# Nanobody substitutions against a DUF861 domain-containing protein

The target was a DUF861 domain-containing protein from an Actinomycetes bacterium.

Target sequence: MSGTTIPHLNVHDTEWAPMELGHESILYRSADRLRIAGTFKESGTLRLLMPFDEFVYVIAGTVTMTNHDVDQTFTAGPGEAFWVMQGSDVTWTMSDDFHDITVLISDTPMSG

Starting nanobody (both chains numbered sequentially): QVQLQESGGGLVQPGGSLRLSCTASESLSDNVRIGWYRQISGKERELVARIKLSGDITDYSDSVKGRFTITRDNTKNTVYLQMNSLKRGDTAVYYCNARVSFRGQYVNIWGQGTQVTVSS

The predicted pose of the binder on its target:
């Protein structure tokens, strides 16, 4: 009986919300908070144990990924995509103009 | 994986001073907030002081303002908490925390905790 609209956005013409280290525009959050899709503008270098799976499609700029578990390093630019698994020990090095669209999937509810 | 090592806890008289140190196992990026939380027995963990590495922006709980000072040594991956004018109510386990923000989500890294006891 109830229906849900299909969320949609244009990554080049969307409303941006500030967040601690950049800007976000969230497309979708699942009701159980296990899935988030959105577009992000974040930059800089960070290392973390990934708290979620993440699909990435690069819109602008570059990111260099180092997977410390197997000593893999690669750089992705516009039009390139990759998947990072939850639990991976990775370093993200993002250019100042880095912009992507992503899907986050976690086995525990995410905030926001 | 980043690890945090705390030191400097102990037993001190009211009005005394202690300095806590927290050393990260590797260099932290500018998007990290690092600082101190404490757990007073029977209560939930609460913020004491933190510093955002981008811009060296500090934040203190009201209960410690004017008595505690957080600083960092950029060359040693170390954050210090100078605790002056200690009161019995400051008795707690003090935890170093690094909070990494990514994709609007927070990843918390905690130290093991160090006991601070203020008693005569």
């Amino acid at each position: 009986m109830s229906g849900t609209t299909i969320p949609h956005l244009n990554v080049h013409d969307t409303e941006w919300a500030p967040m601690e280290l950049g800007h976000e525009s969230i497309l979708y959050r699942s009701a159980d908070r296990l899935r988030i899709a959105g577009t992000f503008k974040e930059s800089g270098t960070l290392r973390l144990l990934m708290p979620f799976d993440e699909f990435v499609y690069v819109i602008a700029g570059t990111v260099t990924m180092t997977n410390h578990d197997v000593d893999q390093t690669f750089t992705a630019g516009p039009g390139e995509a990759f998947w990072v698994m939850q639990g991976s020990d990775v370093t993200w090095t993002m250019s100042d103009d880095f912009h992507d669209i992503t899907v986050l999937i976690s086995d525990t509810p995410m905030s926001g | 994986q980043v690890q945090l090592q705390e030191s400097g806890g102990g037993l001190v008289q009211p009005g005394g001073s202690l300095r806590l140190s927290c050393t990260a196992s590797e260099s932290l990026s500018d998007n990290v907030r690092i600082g101190w939380y404490r757990q007073i027995s029977g209560k939930e963990r609460e913020l004491v002081a933190r510093i955002k590495l981008s811009g060296d922006i500090t934040d203190y709980s009201d209960s410690v303002k004017g008595r505690f000072t957080i600083t960092r040594d950029n060359t040693k991956n170390t954050v210090y908490l100078q605790m002056n004018s200690l009161k019995r109510g400051d008795t707690a386990v003090y935890y170093c925390n690094a909070r990494v923000s990514f994709r609007g989500q927070y990843v918390n890294i905690w130290g093991q905790g160090t006991q601070v006891t203020v008693s005569s």

Every structure and effect described here was predicted, and none was measured.

## S29R and V100R

The binder's S29, in CDR1, hydrogen-bonded to the backbone of target T45, and its V100, in CDR3, packed against target L46. With arginine at both positions, the variant came out behind the starting design in the prediction. The binder's R100 still met L46, but its R29 only grazed T45. Neither charge found a partner, which may explain the loss.

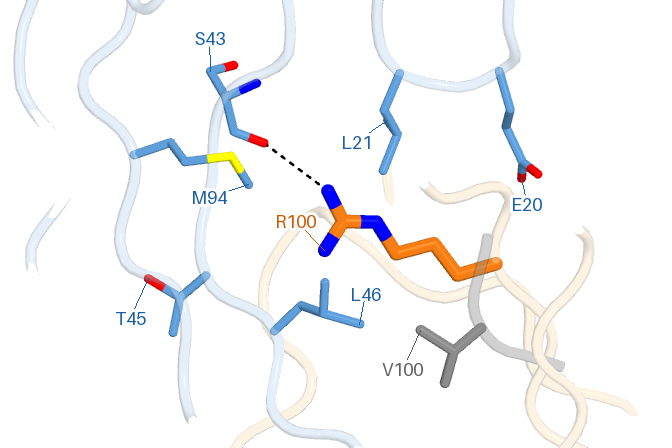
V100R near target E20, L21 and L46, with the old side chain gray, the new one orange and target residues blue. Only one of the repeated predictions is pictured each time, with dashes for its possible hydrogen bonds; only those that persist from model to model count as bonds in the text.

## F102W

In CDR3, F102 sat among target E42, L46, L48, F52, W92 and M94. Tryptophan was predicted to boost binding, and the variant became the incumbent. W102 kept those neighbors, reached target L21 and hydrogen-bonded to target E54, although nearby binder residues lost some contacts. An indole offers both a broad ring and an NH donor, which probably suited a greasy pocket containing an acid.

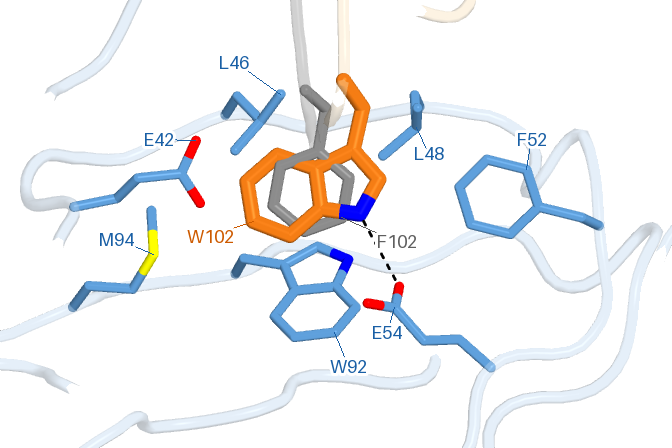
F102W among target L46, L48, F52, E54 and W92.

## N31E and Q105L

The binder's N31 (CDR1) touched target L21, while Q105 (CDR3) packed against target F52 and M110 and hydrogen-bonded to S111. The pair of substitutions was predicted to diminish binding. In a shifted pose, E31 had no lasting contact, and L105 lay against target I36, F52, L104 and G112, unable to make side-chain hydrogen bonds. The binder's E26 also lost its salt bridge to target R47, so lost polar contacts may have outweighed the new packing.

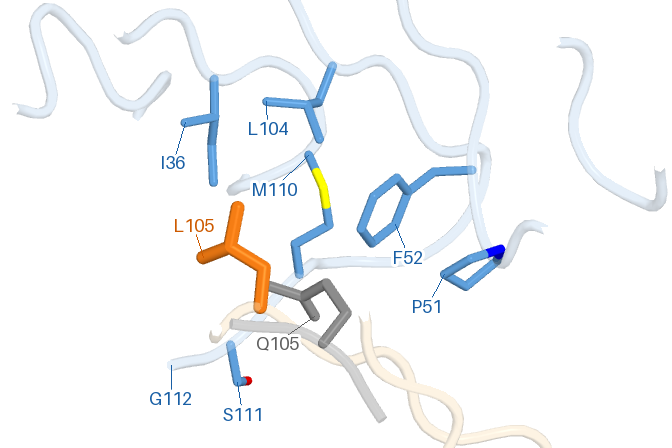
Q105L with target I36, F52, M110 and S111.

## S29T and R33H

In the incumbent's CDR1, S29 rested on target L46 and R33 formed a salt bridge with target E20. This variant came out behind in the prediction. T29 added packing against target T45, but the shorter, mostly neutral H33 hardly reached E20, and the binder's K52 lost its bridge to that acid too. The extra packing apparently did not make up for this.

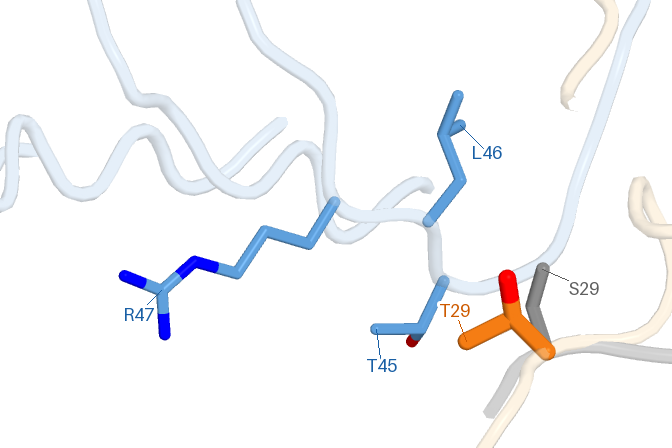
S29T beside target T45, L46 and R47.

## S29Y, R33Y and I57S

S29, against target L46, and R33, paired with target E20, both became tyrosine, while I57 in CDR2, with no persistent contact, became serine. Together they were predicted to boost binding, and all three entered the incumbent.

The pose moved. Y29 lay along target R47, L48, L49 and D89, hydrogen-bonding to R47 and D89, while Y33 and S57 made no stable contact. The binder's V100 and W102 gained target P51, and its E26 left R47. A ring tipped with a hydroxyl plausibly suited this mixed greasy and charged strand, though the tyrosine was not tested alone.

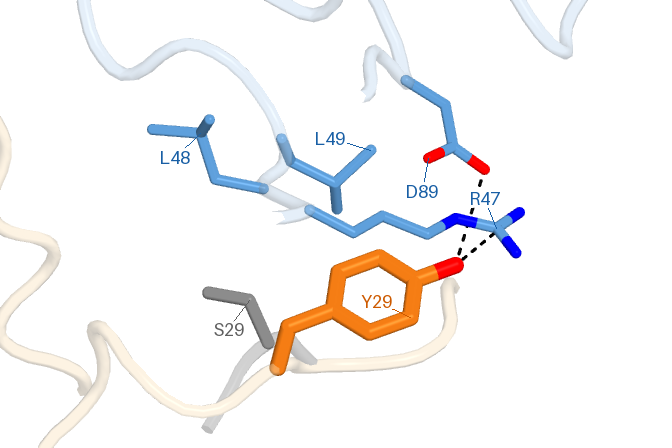
S29Y with target R47, L48, L49 and D89, the old binder laid onto the new pose.

## D56S and W102F

D56 in CDR2 had no regular target contact, whereas W102 filled the pocket around target L46, L48, M50, F52 and W92 and bonded to E54. Predicted binding was essentially unchanged, and the incumbent stayed. S56 remained out of contact, and F102 kept most of the packing without the hydrogen bond. In this pose, an aromatic ring seemed to matter more than the bond to E54.

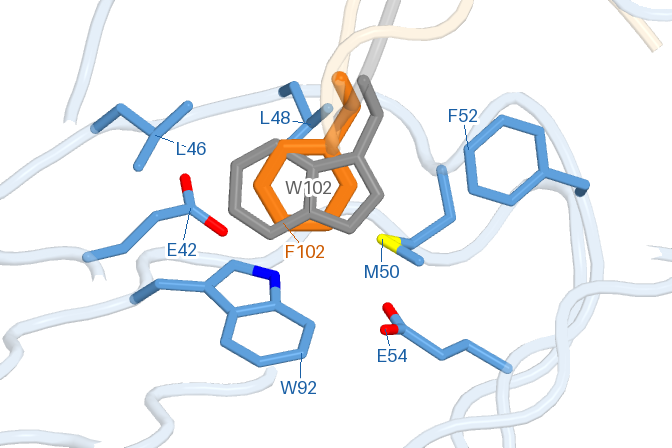
W102F among target L46, L48, F52, E54 and W92.

## W102I, G104M and Y106I

In CDR3, W102 occupied the pocket, G104 brushed target S111 and G112, and Y106 packed against both, with a backbone-to-backbone hydrogen bond to S111. The variant came out far behind in the prediction. It could not be placed reliably on the target, so there were no contacts to interpret. Losing the pocket's aromatic ring or the glycine's flexibility could each have contributed.

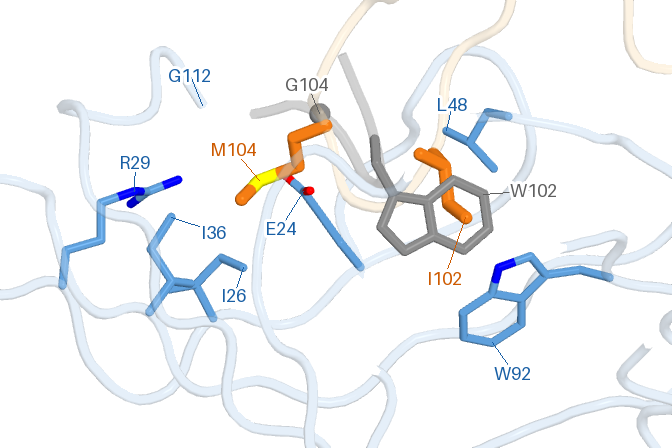
W102I and G104M with target I36, L48, W92 and G112.

## Y29D, R103S and Q105S

The binder's Y29 held target R47 and D89, R103 formed salt bridges with target E42, E54 and D100, and Q105 packed against target I36, F52 and M110. These substitutions were predicted to diminish binding sharply. The pose shifted, leaving D29 near the like-charged target E20. S103 hydrogen-bonded to target E42 and E54, and S105 to the backbone of target S111. A neutral serine was probably a poor replacement for arginine among acids, and repulsion at D29 may have added to the cost.

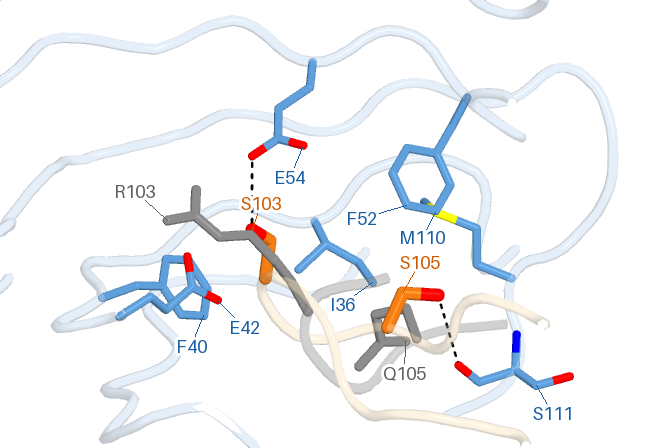
R103S and Q105S with target F40, E42, E54 and S111.

## Y106T and V107R

The binder's Y106 lay against target S111 and G112, and its V107 against target F52 and M110. The variant came out about level in the prediction and was not kept. T106 retained the backbone bond to S111 without the ring's packing. R107 packed against target P51 and F52, paired with target D107 and hydrogen-bonded to T108. Those gains may have been offset by packing lost here and elsewhere.

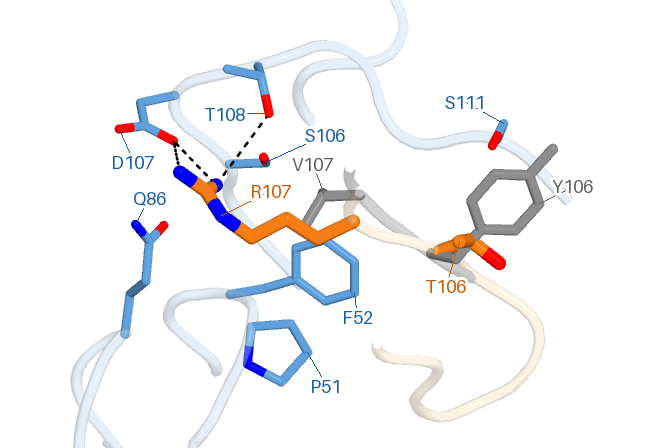
V107R and Y106T with target P51, F52, D107, T108 and S111.

## Y29L, S101L and V107W

Y29 bonded to target R47 and D89, S101 skimmed target L48 and P51, and V107 touched target F52 and M110. With all three made hydrophobic or bulkier, the design came out far behind in the prediction. L29 still packed against R47 and L48 but had no hydroxyl to bond with. L101 found no consistent partner, and W107 met only P51. Hydrophobic bulk apparently could not replace the more specific contacts.

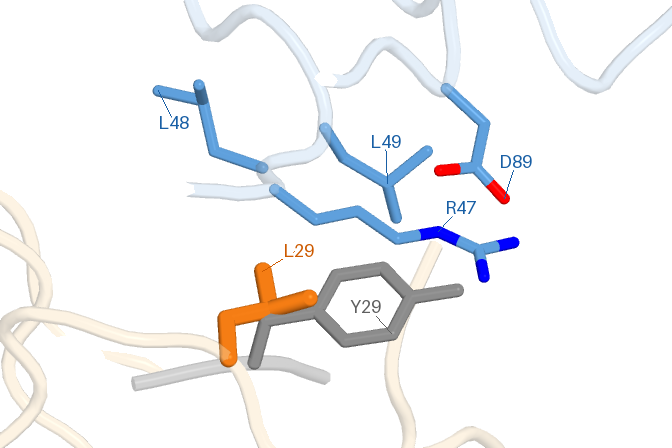
Y29L beside target R47, L48, L49 and D89.

## N31A and Y106W

The binder's N31 packed against target L48, and Y106 sat on target S111 and G112. A large drop in binding was predicted for this pair. A31 lost contact, and W106 scarcely touched S111, with the backbone bond gone. The nanobody repositioned and its Y29 came off target R47 and L48, suggesting that the substitutions disturbed both loops' hold.

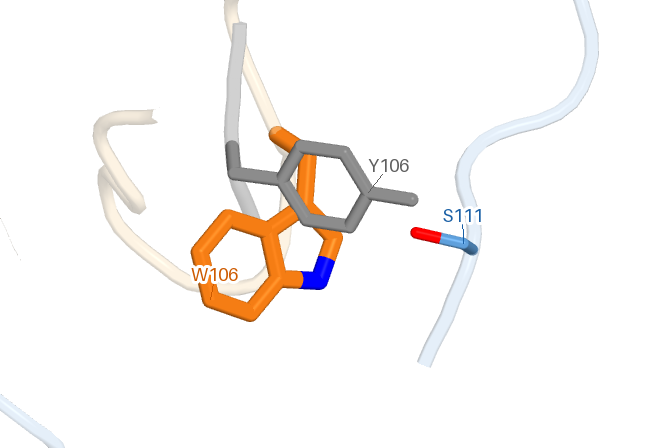
Y106W near target S111, the old binder laid onto the new pose.

## S27G, S101T and G104L

All three binder residues had only glancing contacts: S27 with target L49, S101 with L48 and P51, and G104 with S111 and G112. The substitutions were predicted to diminish binding. G27 lost contact, T101 stayed marginal and L104 reached target M19, while the binder's V107 left target F52. These small changes did not clearly explain the result, though moving glycines can alter a loop's preferred shape.

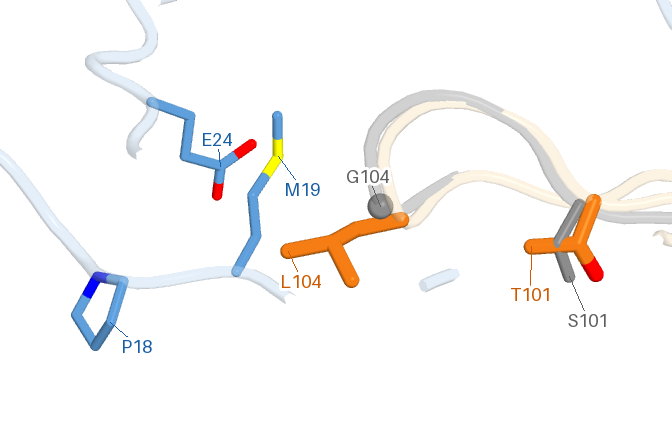
G104L and S101T with target P18, M19 and E24.

## E26M, V100W and S101M

The binder's E26 packed against target L49, V100 rested on target P51, and S101 lightly touched L48 and P51. This variant fell behind the incumbent in the prediction. Both methionines repeated their predecessors' contacts, and W100 added L49, so the contacts offered no explanation for the loss.

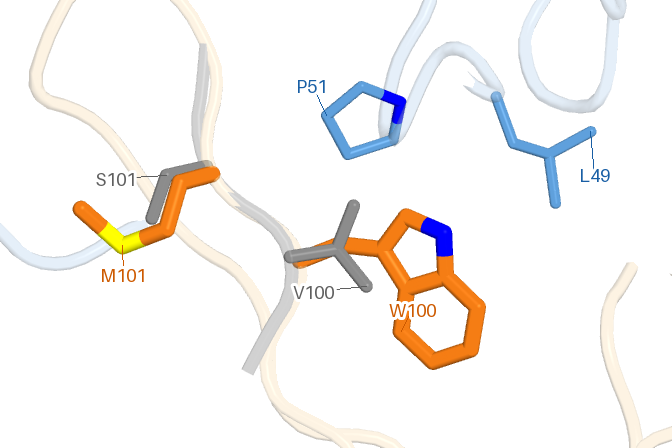
V100W and S101M beside target L49 and P51.

## V107Y

V107 packed against target F52 and M110. Tyrosine alone was predicted to diminish binding. Y107 met P51 and F52 instead, while in CDR1 the binder's Y29 lost target L49 and N31 lost L48. Similar changes had accompanied the level result with Y106T and V107R, so the contacts left the cause unclear.

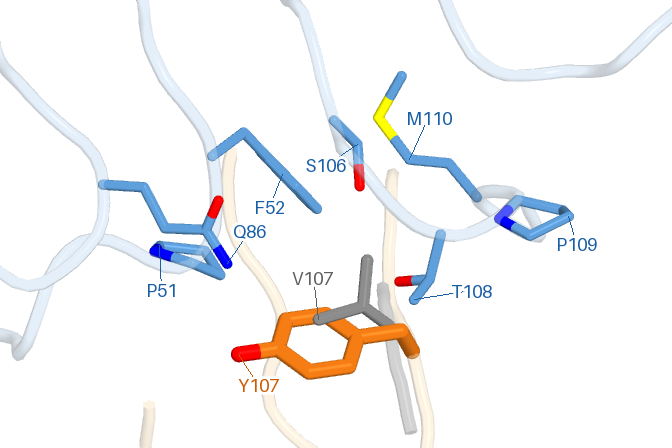
V107Y with target P51, F52 and M110.

## Y29I, S101G and V107I

Y29 lay along target R47 to L49 and bonded to D89, S101 grazed target L48 and P51, and V107 met target F52 and M110. The combination came out far behind in the prediction. In an altered pose, I29 and G101 made only faint contacts, and I107 packed against P51 alone. Loss of the tyrosine's reach and hydrogen bonds was a likely contributor.

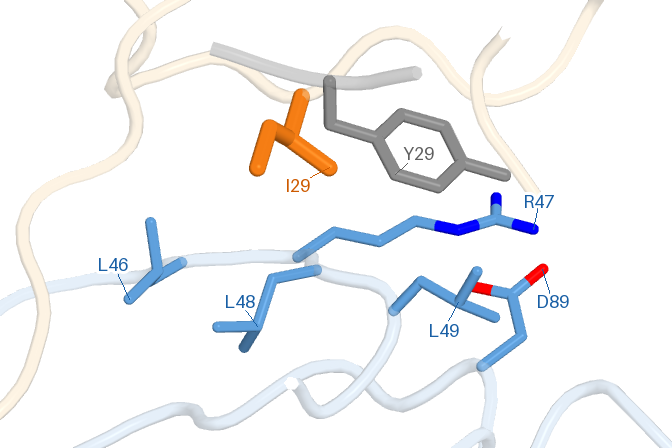
Y29I near target L46, R47, L48 and D89.

## S27V, Y29M and R103N

S27 brushed target L49, Y29 held target R47 and D89, and R103 sat among target E42, E54 and D100. The variant was predicted to diminish binding severely, and no dependable pose emerged. Methionine lacks the hydroxyl and asparagine the charge, so polar anchors in both CDR1 and CDR3 were probably lost together.

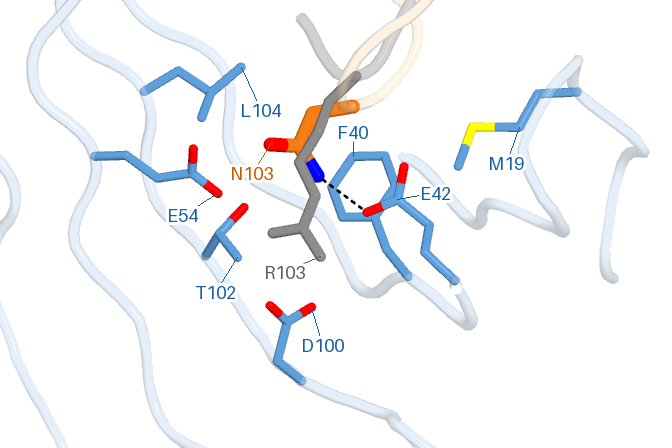
R103N with target F40, E42, E54 and D100.

## I34V and Y106D

I34 in CDR1 had no sustained target contact, while Y106 packed against target S111 and G112 and bonded to the S111 backbone. This variant came out ahead in the prediction and became the incumbent. V34 remained out of contact, and D106 kept the backbone bond without the packing. The binder's D30 gained target L46 and hydrogen bonds to the backbone of R47. Because those contacts had also appeared in variants that did not improve, they did not explain the gain, and neither substitution could be credited alone.

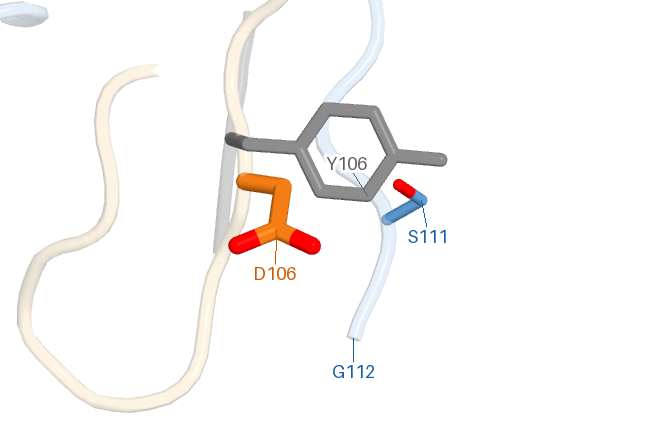
Y106D beside target S111 and G112.

## W102I and Q105Y

W102 filled the pocket and bonded to target E54, while Q105 packed against target I36 and M110. The prediction put this variant far behind. Y105 hydrogen-bonded to target E24 and R29 and found new packing, but I102 lost target E42, L46 and M94 along with the E54 bond. The smaller, branched side chain probably underfilled the pocket, though Y105 may have shared responsibility.

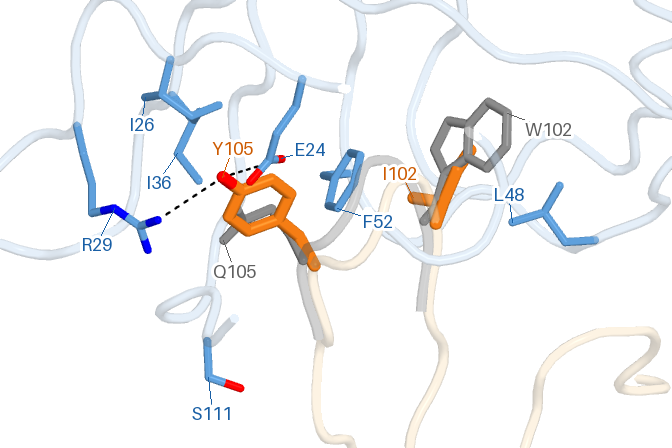
W102I and Q105Y with target E24, R29, I36, L48 and F52.

## The resulting design

The best design overall carried S29Y, R33Y, I34V, I57S, F102W and Y106D. It came out far ahead of the start in the prediction, with a confidently modelled interface.

Final sequence: QVQLQESGGGLVQPGGSLRLSCTASESLYDNVYVGWYRQISGKERELVARIKLSGDSTDYSDSVKGRFTITRDNTKNTVYLQMNSLKRGDTAVYYCNARVSWRGQDVNIWGQGTQVTVSS

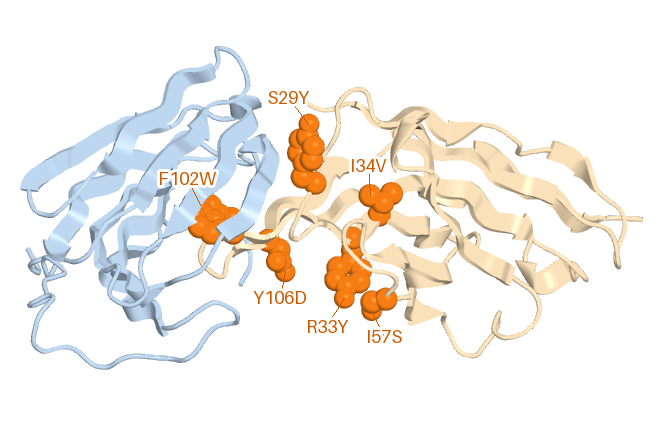
The final complex, with the target pale blue, the binder pale orange and side chains that differ from the start as orange spheres.

## What the target wanted from a binder

The predictions favored an aromatic ring at binder position 102, in the pocket lined by target L46, L48, M50, F52, W92 and M94. Tryptophan also bonded to target E54, though phenylalanine did about as well in the later pose. Beside it, they favored arginine at 103, facing target E42, E54 and D100. In CDR1 they favored tyrosine at 29, bonding to target R47 and D89, with the neighboring D30 holding the backbone of R47.

Around these anchors, the preferred binder residues were valine at 100 and 107 against target P51 and F52, and glutamine at 105 against target I36 and M110. Position 106 worked through its backbone bond to target S111, which tyrosine, threonine and aspartate all kept.

The predictions disfavored variants that replaced binder Y29 or R103, put isoleucine at 102, or added hydrophobic bulk at 100, 101 or 104 to 107. Most of those substitutions were tested in combination, so their individual costs remained uncertain.